A tyrosine on a β-strand of a DUF3244 domain-containing protein from Flavobacteriaceae sits in a cluster of hydrophobic antibody side chains, with charged residues nearby. That protein is our target, and the binder is an antibody Fv. Structures and outcomes here are all computed rather than measured, with each mutation's effect inferred from the predicted interface.

Target: MKFIVLLISLVTLLSCSRATEIIIDQALPGFKTLDIGIKNNTNTKFLRTEIVTSNGNLVFQQIEPNSYSNFYEISAIYSEVEITVQTANGYYSFLPSSYGEDTKVTQGNYYFEVSIEIPGNNLVVTRKSF

Starting binder: VH: EVQLVESGAEVKKPGSSVKVSCKASGGNSNFIFISWVRQAPGQGLEWMGRIFLHIDAKRYAQKFQGRVTITADESTSTAYMELSSLRSEDTAVYYCARRDFLTDIFALQYWGQGTTVTVSS VL: QSALTQPASVSGSLGQSVTISCTGTSSDFGDLTDVSWYQQHPGKAPNLMIYDTNRASGVSNRFSGSKSGNTASLTISGLQAEDEADYYCSSNAAKYGIVFGGGTKLTVL

Co-folded model of the target and the binder:
Amino acid sequence: MKFIVLLISLVTLLSCSRATEIIIDQALPGFKTLDIGIKNNTNTKFLRTEIVTSNGNLVFQQIEPNSYSNFYEISAIYSEVEITVQTANGYYSFLPSSYGEDTKVTQGNYYFEVSIEIPGNNLVVTRKSF
Amino acid sequence: EVQLVESGAEVKKPGSSVKVSCKASGGNSNFIFISWVRQAPGQGLEWMGRIFLHIDAKRYAQKFQGRVTITADESTSTAYMELSSLRSEDTAVYYCARRDFLTDIFALQYWGQGTTVTVSS
Amino acid sequence: QSALTQPASVSGSLGQSVTISCTGTSSDFGDLTDVSWYQQHPGKAPNLMIYDTNRASGVSNRFSGSKSGNTASLTISGLQAEDEADYYCSSNAAKYGIVFGGGTKLTVL
Repeated sequence: MKFIVLLISLVTLLSCSRATEIIIDQALPGFKTLDIGIKNNTNTKFLRTEIVTSNGNLVFQQIEPNSYSNFYEISAIYSEVEITVQTANGYYSFLPSSYGEDTKVTQGNYYFEVSIEIPGNNLVVTRKSF
Repeated sequence: EVQLVESGAEVKKPGSSVKVSCKASGGNSNFIFISWVRQAPGQGLEWMGRIFLHIDAKRYAQKFQGRVTITADESTSTAYMELSSLRSEDTAVYYCARRDFLTDIFALQYWGQGTTVTVSS
Repeated sequence: QSALTQPASVSGSLGQSVTISCTGTSSDFGDLTDVSWYQQHPGKAPNLMIYDTNRASGVSNRFSGSKSGNTASLTISGLQAEDEADYYCSSNAAKYGIVFGGGTKLTVL
């Protein structure tokens, strides 16, 4: 009985590390951290992505199509951020229209969902939470 | 070798406009950000805005929103800054400064020689 | 008003060390990241010395950058006469774009 329970616990700890990390972080009240990442919502690989946050620039490594980036811990983020993306097909950007203080968050797990607007060099960007 | 060459000095009257050019050469000049930074006599540095030279992605400092227009000609690797409704307080040296997108240097690595703009009646 | 605060002036004797501070507000910056430092001699364009905590190409190892919390520091060791200049810190802020500190005049005694 105890040996079987230990093996099941070990196997569950070794699976789905990224999704498990996000779920555990959300389930532990009292963490006053803000984590931010990118969701590549395109069929195109992002070779380099830069965003301007409240803390300055963040750089993301390659982000595979329809995939999440790594996450950064930061102190605050607005609902819109400046994003520049390099792809094999060109460069794309999103420029915020405003920085409303009522849109600023300081805790939680968020990502910017990024799509490419065609035609031109614009991104469509939406801040989402888990 | 990277160079930024700005247009010559300007003398302007209040209420008019000035347009300063900045030609970038050397390195990969198609993947650069050009910022405009001014400095009034005896004062500090003040960022006005920037453009990503390859695409029409630009941003202005709030203080200059509505008076500054930053444009670029990708074919000549030249950025332009136009400041309208000039006042005597706009008397300054106007620098262009370059950051290359493909590096992890987020600072203004290369600077033009500066363009003196004098606003007097 | 600059969102990055520097002392207006500092001084040091030849061969000594000085440190110039650059402090951002927590509400605008949080912990400072990607702070750069520029040296400007009279009548000249600014020159990049430090980006984050790295020296720019060709910059003497007498110049070093450090950061802790919302404060970044430029330290100049072995002061030489040519170090007499104005020094500016800079950082990116989401709301404001690129921000410069007010500048620090370094006098070498």

HC and LC mark the binder's heavy and light chains. Numbering runs sequentially along each chain, without an antibody numbering scheme.

## Step 1: HC Phe106→His

With HC Phe106→His, the binder is predicted to hold the target much as before. In CDR-H3, phenylalanine lies against target Glu50, Asn57 and Val59. Histidine keeps only Asn57, and HC Phe101 slips off target Gln86, so this packing seems to have some slack. We keep the starting design.

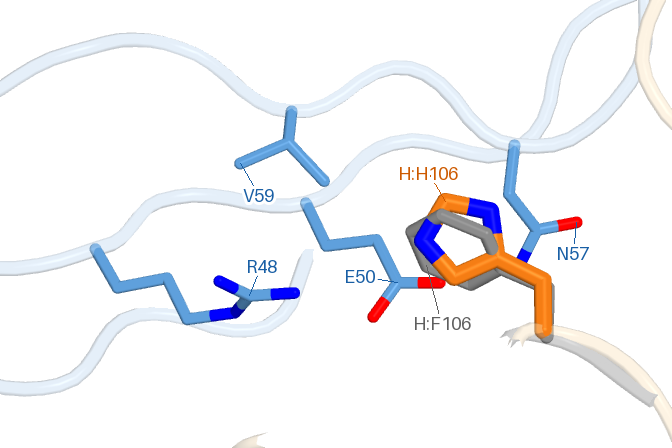
HC Phe106→His, with the old side chain in gray, the new one in orange, and target Arg48, Glu50, Asn57 and Val59 in blue. These views use one predicted model apiece and draw its polar contacts as dashes; the description keeps to bonds found in a majority of the models.

## Step 2: HC Ala57→Val and HC Arg99→Pro

Following HC Ala57→Val and HC Arg99→Pro, the complex shows greatly impaired predicted binding. The CDR-H2 alanine only grazes target Ser93 and Leu95, while the CDR-H3 arginine forms a salt bridge with target Glu50. The variant cannot be placed reliably. Proline removes the charge and may distort the loop, but valine could share the blame. Both are dropped.

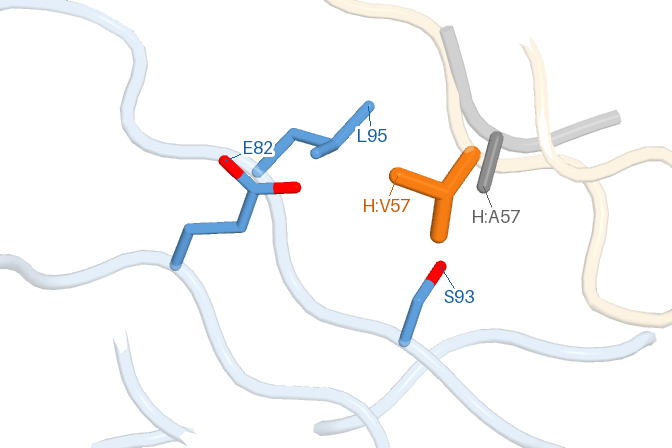
HC Ala57→Val, laid onto the earlier design's pose, with target Glu82, Ser93 and Leu95.

## Step 3: HC His54→Pro

HC His54→Pro sends predicted binding sharply up against the starting design. Both residues merely brush target Tyr91, so direct contacts don't explain the gain. Proline may steady CDR-H2 by restricting its backbone, and a potentially repulsive approach between HC Arg99 and target Arg48 also disappears. This becomes the best design so far.

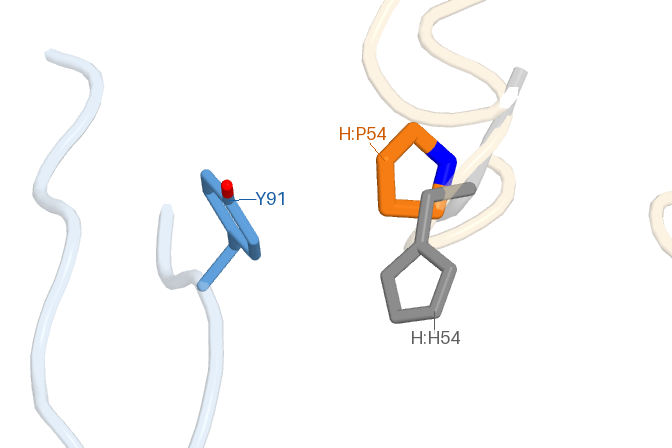
HC His54→Pro beside target Tyr91.

## Step 4: HC Phe101→Leu and HC Leu102→Phe

The variant with HC Phe101→Leu and HC Leu102→Phe is modelled as a far worse binder than the best design so far. In CDR-H3, HC Phe101 spreads across target Arg48, Glu50, Thr84, Gln86 and Tyr91. Leucine retains just the Tyr91 packing and a backbone hydrogen bond to Arg48.

Next door, the new ring meets target Gln86, which the old leucine hardly reached, but hydrogen bonds from HC Thr103, LC Thr33 and LC Asp34 vanish. The ring probably serves better in its original place, though neither mutation is tested alone. The swap is discarded.

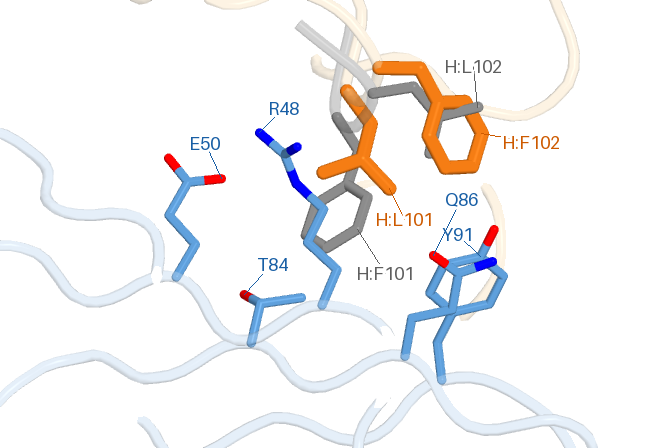
HC Phe101→Leu and HC Leu102→Phe with target Arg48, Glu50, Thr84, Gln86 and Tyr91.

## Step 5: HC Phe52→Tyr and LC Asn92→Asp

With HC Phe52→Tyr and LC Asn92→Asp, the binder is expected to bind far less avidly. The CDR-H2 phenylalanine rests on target Thr84 and Tyr91, whereas tyrosine only skims Thr84 in a shifted pose. In CDR-L3, aspartate keeps asparagine's contact with target Val52 but brings negative charge near target Glu82. The extra hydroxyl, the repulsion or both could be responsible, and neither mutation stays.

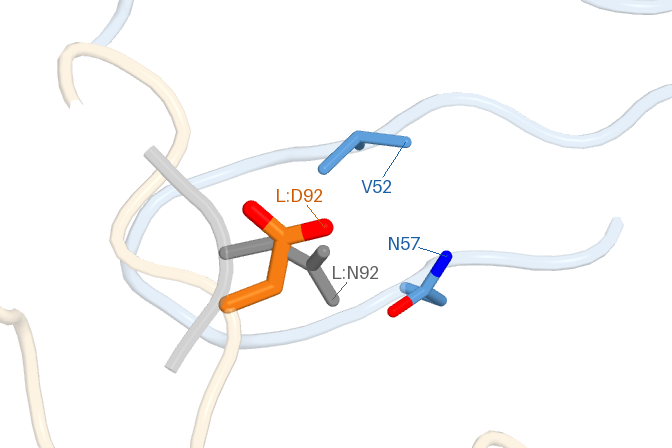
LC Asn92→Asp with target Val52 and Asn57.

## Step 6: HC Arg99→Tyr and LC Asp28→Leu

Following HC Arg99→Tyr and LC Asp28→Leu, computed binding is severely impaired. No trustworthy pose emerges. The CDR-L1 aspartate makes only glancing contact with target Ser54 and Tyr78, while tyrosine cannot replace arginine's salt bridge to target Glu50. As in step 2, suspicion falls on losing the arginine, although a second mutation again clouds the inference. We keep neither.

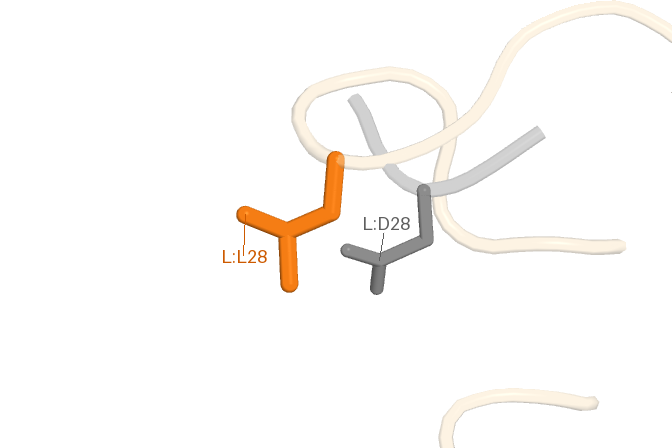
LC Asp28→Leu, laid onto the earlier design's pose, with no target residue close enough to draw.

## Step 7: HC Ile55→Thr

HC Ile55→Thr moves predicted binding up against the best design so far. Threonine preserves isoleucine's packing on target Tyr91, Tyr92 and Asn121, and adds packing and a hydrogen bond at target Ser93. A branched side chain with a hydroxyl seems to suit this partly aromatic, partly polar strand.

Elsewhere in CDR-H2, HC Pro54, HC Ala57 and HC Arg59 settle onto target Tyr91, Leu95 and Tyr99, respectively, although CDR-L1 loses hydrogen bonds to target Gly56 and Asn57. Threonine is carried forward.

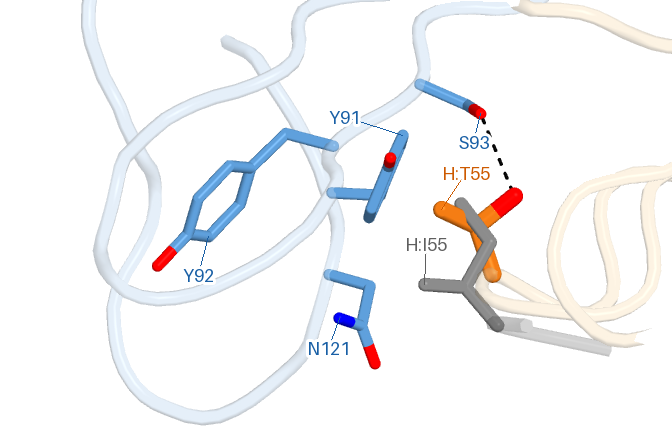
HC Ile55→Thr with target Tyr91, Tyr92, Ser93 and Asn121.

## Step 8: HC Lys58→Ala and LC Thr33→Glu

The variant with HC Lys58→Ala and LC Thr33→Glu is a better predicted binder than the best design so far. HC position 58 scarcely reaches target Leu95 either way. In CDR-L1, glutamate lies against target Asn55, replacing threonine's hydrogen bond to that residue's backbone.

LC Asp28 gains a backbone hydrogen bond to target Ser54, while LC Asn92 loses its backbone link to target Gly56. These trades don't clearly explain the gain or single out either mutation. Both stay.

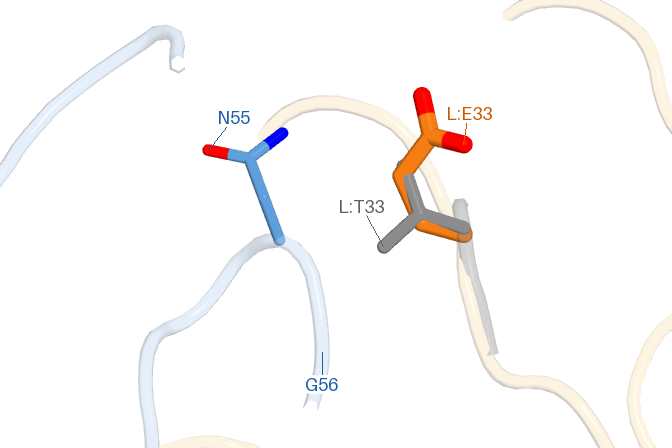
LC Thr33→Glu with target Asn55 and Gly56.

## Step 9: HC Phe31→Asn

With HC Phe31→Asn, the binder is expected to bind about as before. This CDR-H1 residue still leans on target Tyr91 and now hydrogen-bonds to it, perhaps making up for the lost ring. Phenylalanine remains.

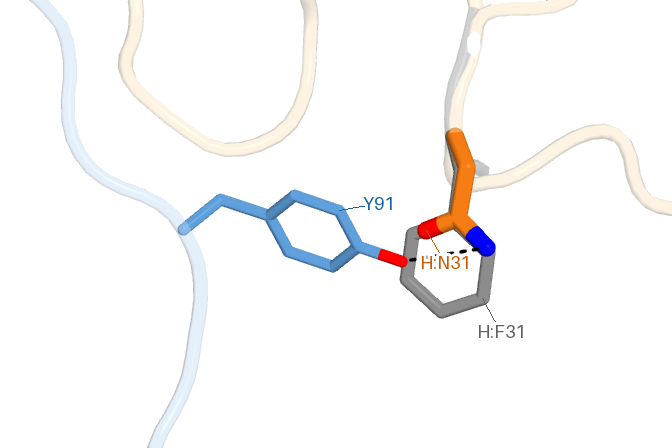
HC Phe31→Asn beside target Tyr91.

## Step 10: LC Lys95→Arg

Following LC Lys95→Arg, modelled binding is essentially unchanged. In CDR-L3, arginine keeps the salt bridge to target Glu101 and the packing on target Tyr99, but lets go of target Tyr78. Either long, positive side chain appears adequate, and we keep lysine.

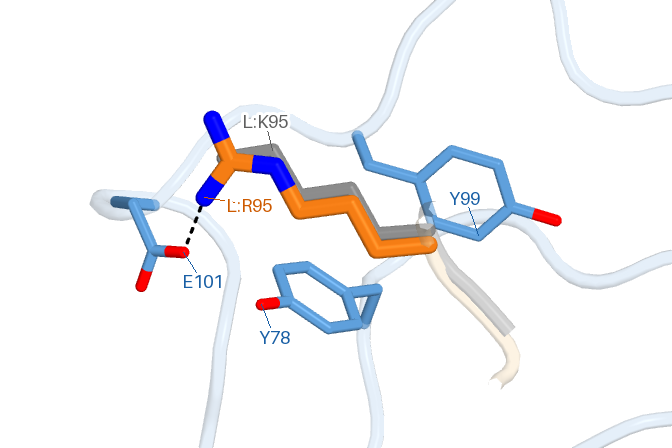
LC Lys95→Arg with target Tyr78, Tyr99 and Glu101.

## Step 11: LC Asp34→Leu

LC Asp34→Leu leaves predicted binding roughly flat against the best design so far. A hydrogen bond to the backbone of target Asn57 gives way to packing against target Gly56 and Asn57. It looks like an even trade, and aspartate stays.

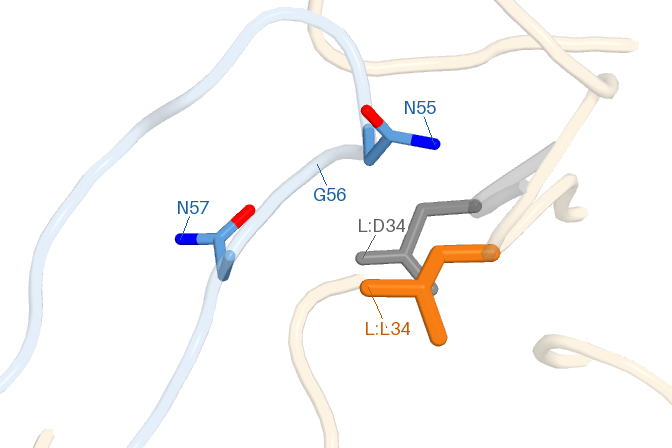
LC Asp34→Leu with target Asn55, Gly56 and Asn57.

## Step 12: HC Thr103→Ser

The HC Thr103→Ser variant is computed to be about as good a binder as the best design so far. This CDR-H3 position hydrogen-bonds to target Arg48 through its backbone in both versions, which may be why the methyl group matters little. Serine is not adopted.

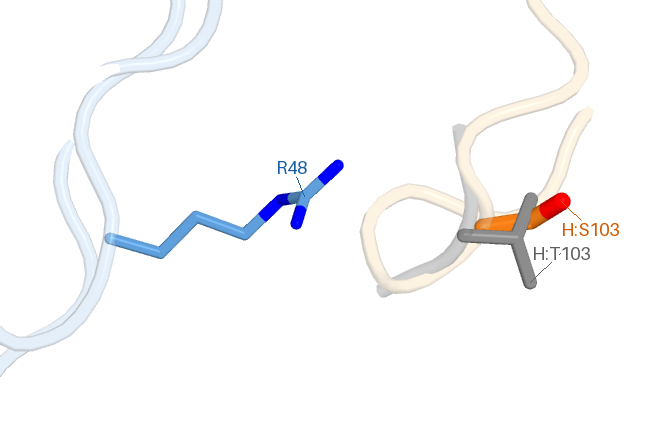
HC Thr103→Ser beside target Arg48.

## Step 13: HC Phe31→Ser and LC Glu33→Val

With HC Phe31→Ser and LC Glu33→Val, the binder is predicted to bind about as avidly. Serine maintains contact with target Tyr91, and valine with target Asn55. Unless opposing effects cancel, neither the ring nor the negative charge seems essential. The best design so far stands.

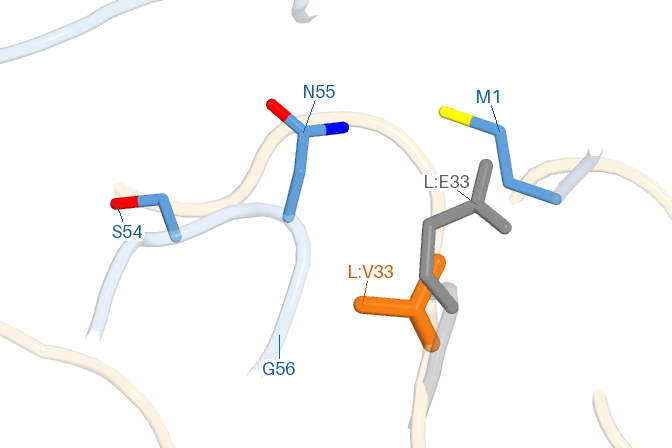
LC Glu33→Val with target Met1, Ser54, Asn55 and Gly56.

## Step 14: LC Ala94→Ser

Following LC Ala94→Ser, the complex shows much the same predicted binding. This CDR-L3 residue keeps its packing on target Thr53 and its backbone hydrogen bond to target Tyr99. Serine also reaches target Val52, to no evident benefit, so alanine remains.

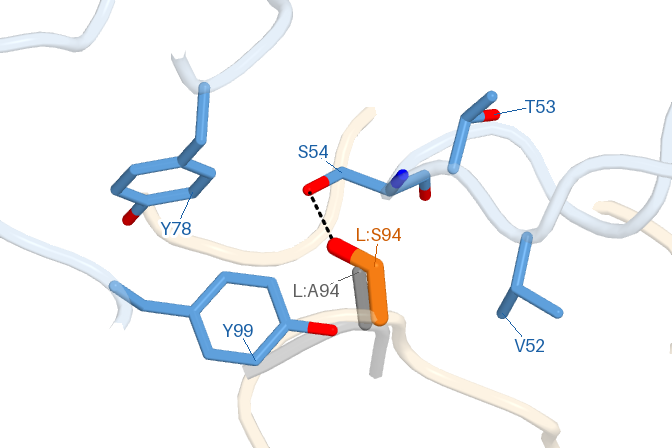
LC Ala94→Ser with target Val52, Thr53, Ser54, Tyr78 and Tyr99.

## Step 15: HC Thr55→Pro

HC Thr55→Pro sends predicted binding steeply down against the best design so far. Proline still touches target Asn121 but loses target Tyr91, Tyr92 and Ser93, hydrogen bond included. HC Pro54 and HC Ala57 also lift off target Tyr91 and Leu95, and new light-chain contacts fail to compensate. Proline has no hydroxyl, and consecutive prolines may bend the loop away from the strand. Threonine stays.

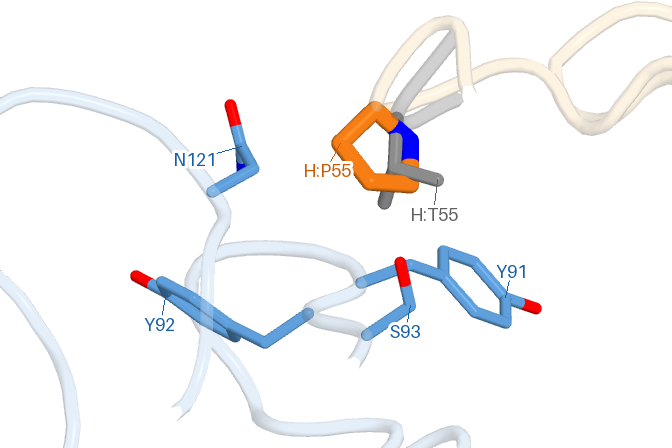
HC Thr55→Pro with target Tyr91, Tyr92, Ser93 and Asn121.

## What this target wants

The best design overall comes from step 8 and carries HC His54→Pro, HC Ile55→Thr, HC Lys58→Ala and LC Thr33→Glu. It is predicted to bind far better than the start, with a confidently modelled interface.

Final binder: VH: EVQLVESGAEVKKPGSSVKVSCKASGGNSNFIFISWVRQAPGQGLEWMGRIFLPTDAARYAQKFQGRVTITADESTSTAYMELSSLRSEDTAVYYCARRDFLTDIFALQYWGQGTTVTVSS VL: QSALTQPASVSGSLGQSVTISCTGTSSDFGDLEDVSWYQQHPGKAPNLMIYDTNRASGVSNRFSGSKSGNTASLTISGLQAEDEADYYCSSNAAKYGIVFGGGTKLTVL

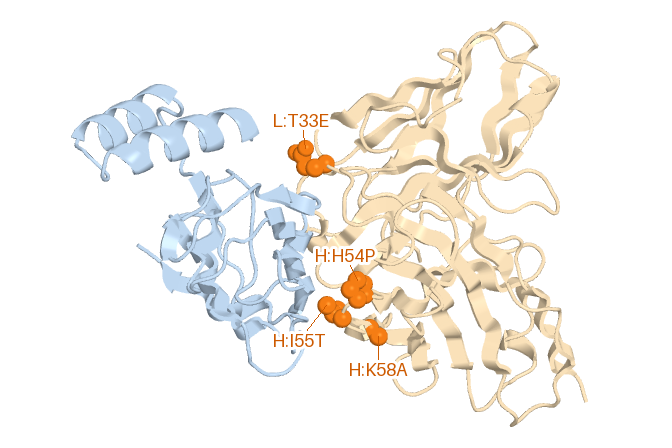
The whole final complex, with the target in pale blue, the binder in pale orange and side chains that differ from the start as orange spheres.

The predictions favor a CDR-H2 that fits closely along target Tyr91 to Ser93. The clearest evidence supports a rigid proline at HC 54 and a hydrogen-bonding threonine at HC 55. Paired mutations suggest keeping phenylalanines at HC 52 and HC 101 over target Thr84 and Tyr91, and arginine at HC 99 opposite target Glu50.

Other salt bridges accompany this core. Target Glu101 accepts lysine or arginine at LC 95. HC Arg50 and HC Arg59 pair with target Glu82, and HC Asp104 with target Arg48, though these go untested. HC 31, 103 and 106 and LC 33, 34 and 94 appear tolerant of the alternatives tried.

The predictions disfavor proline at HC 55 and moving the ring from HC 101 to HC 102. More tentatively, they argue against removing the charge at HC 99, adding a hydroxyl at HC 52, or placing an acid at LC 92 near target Glu82.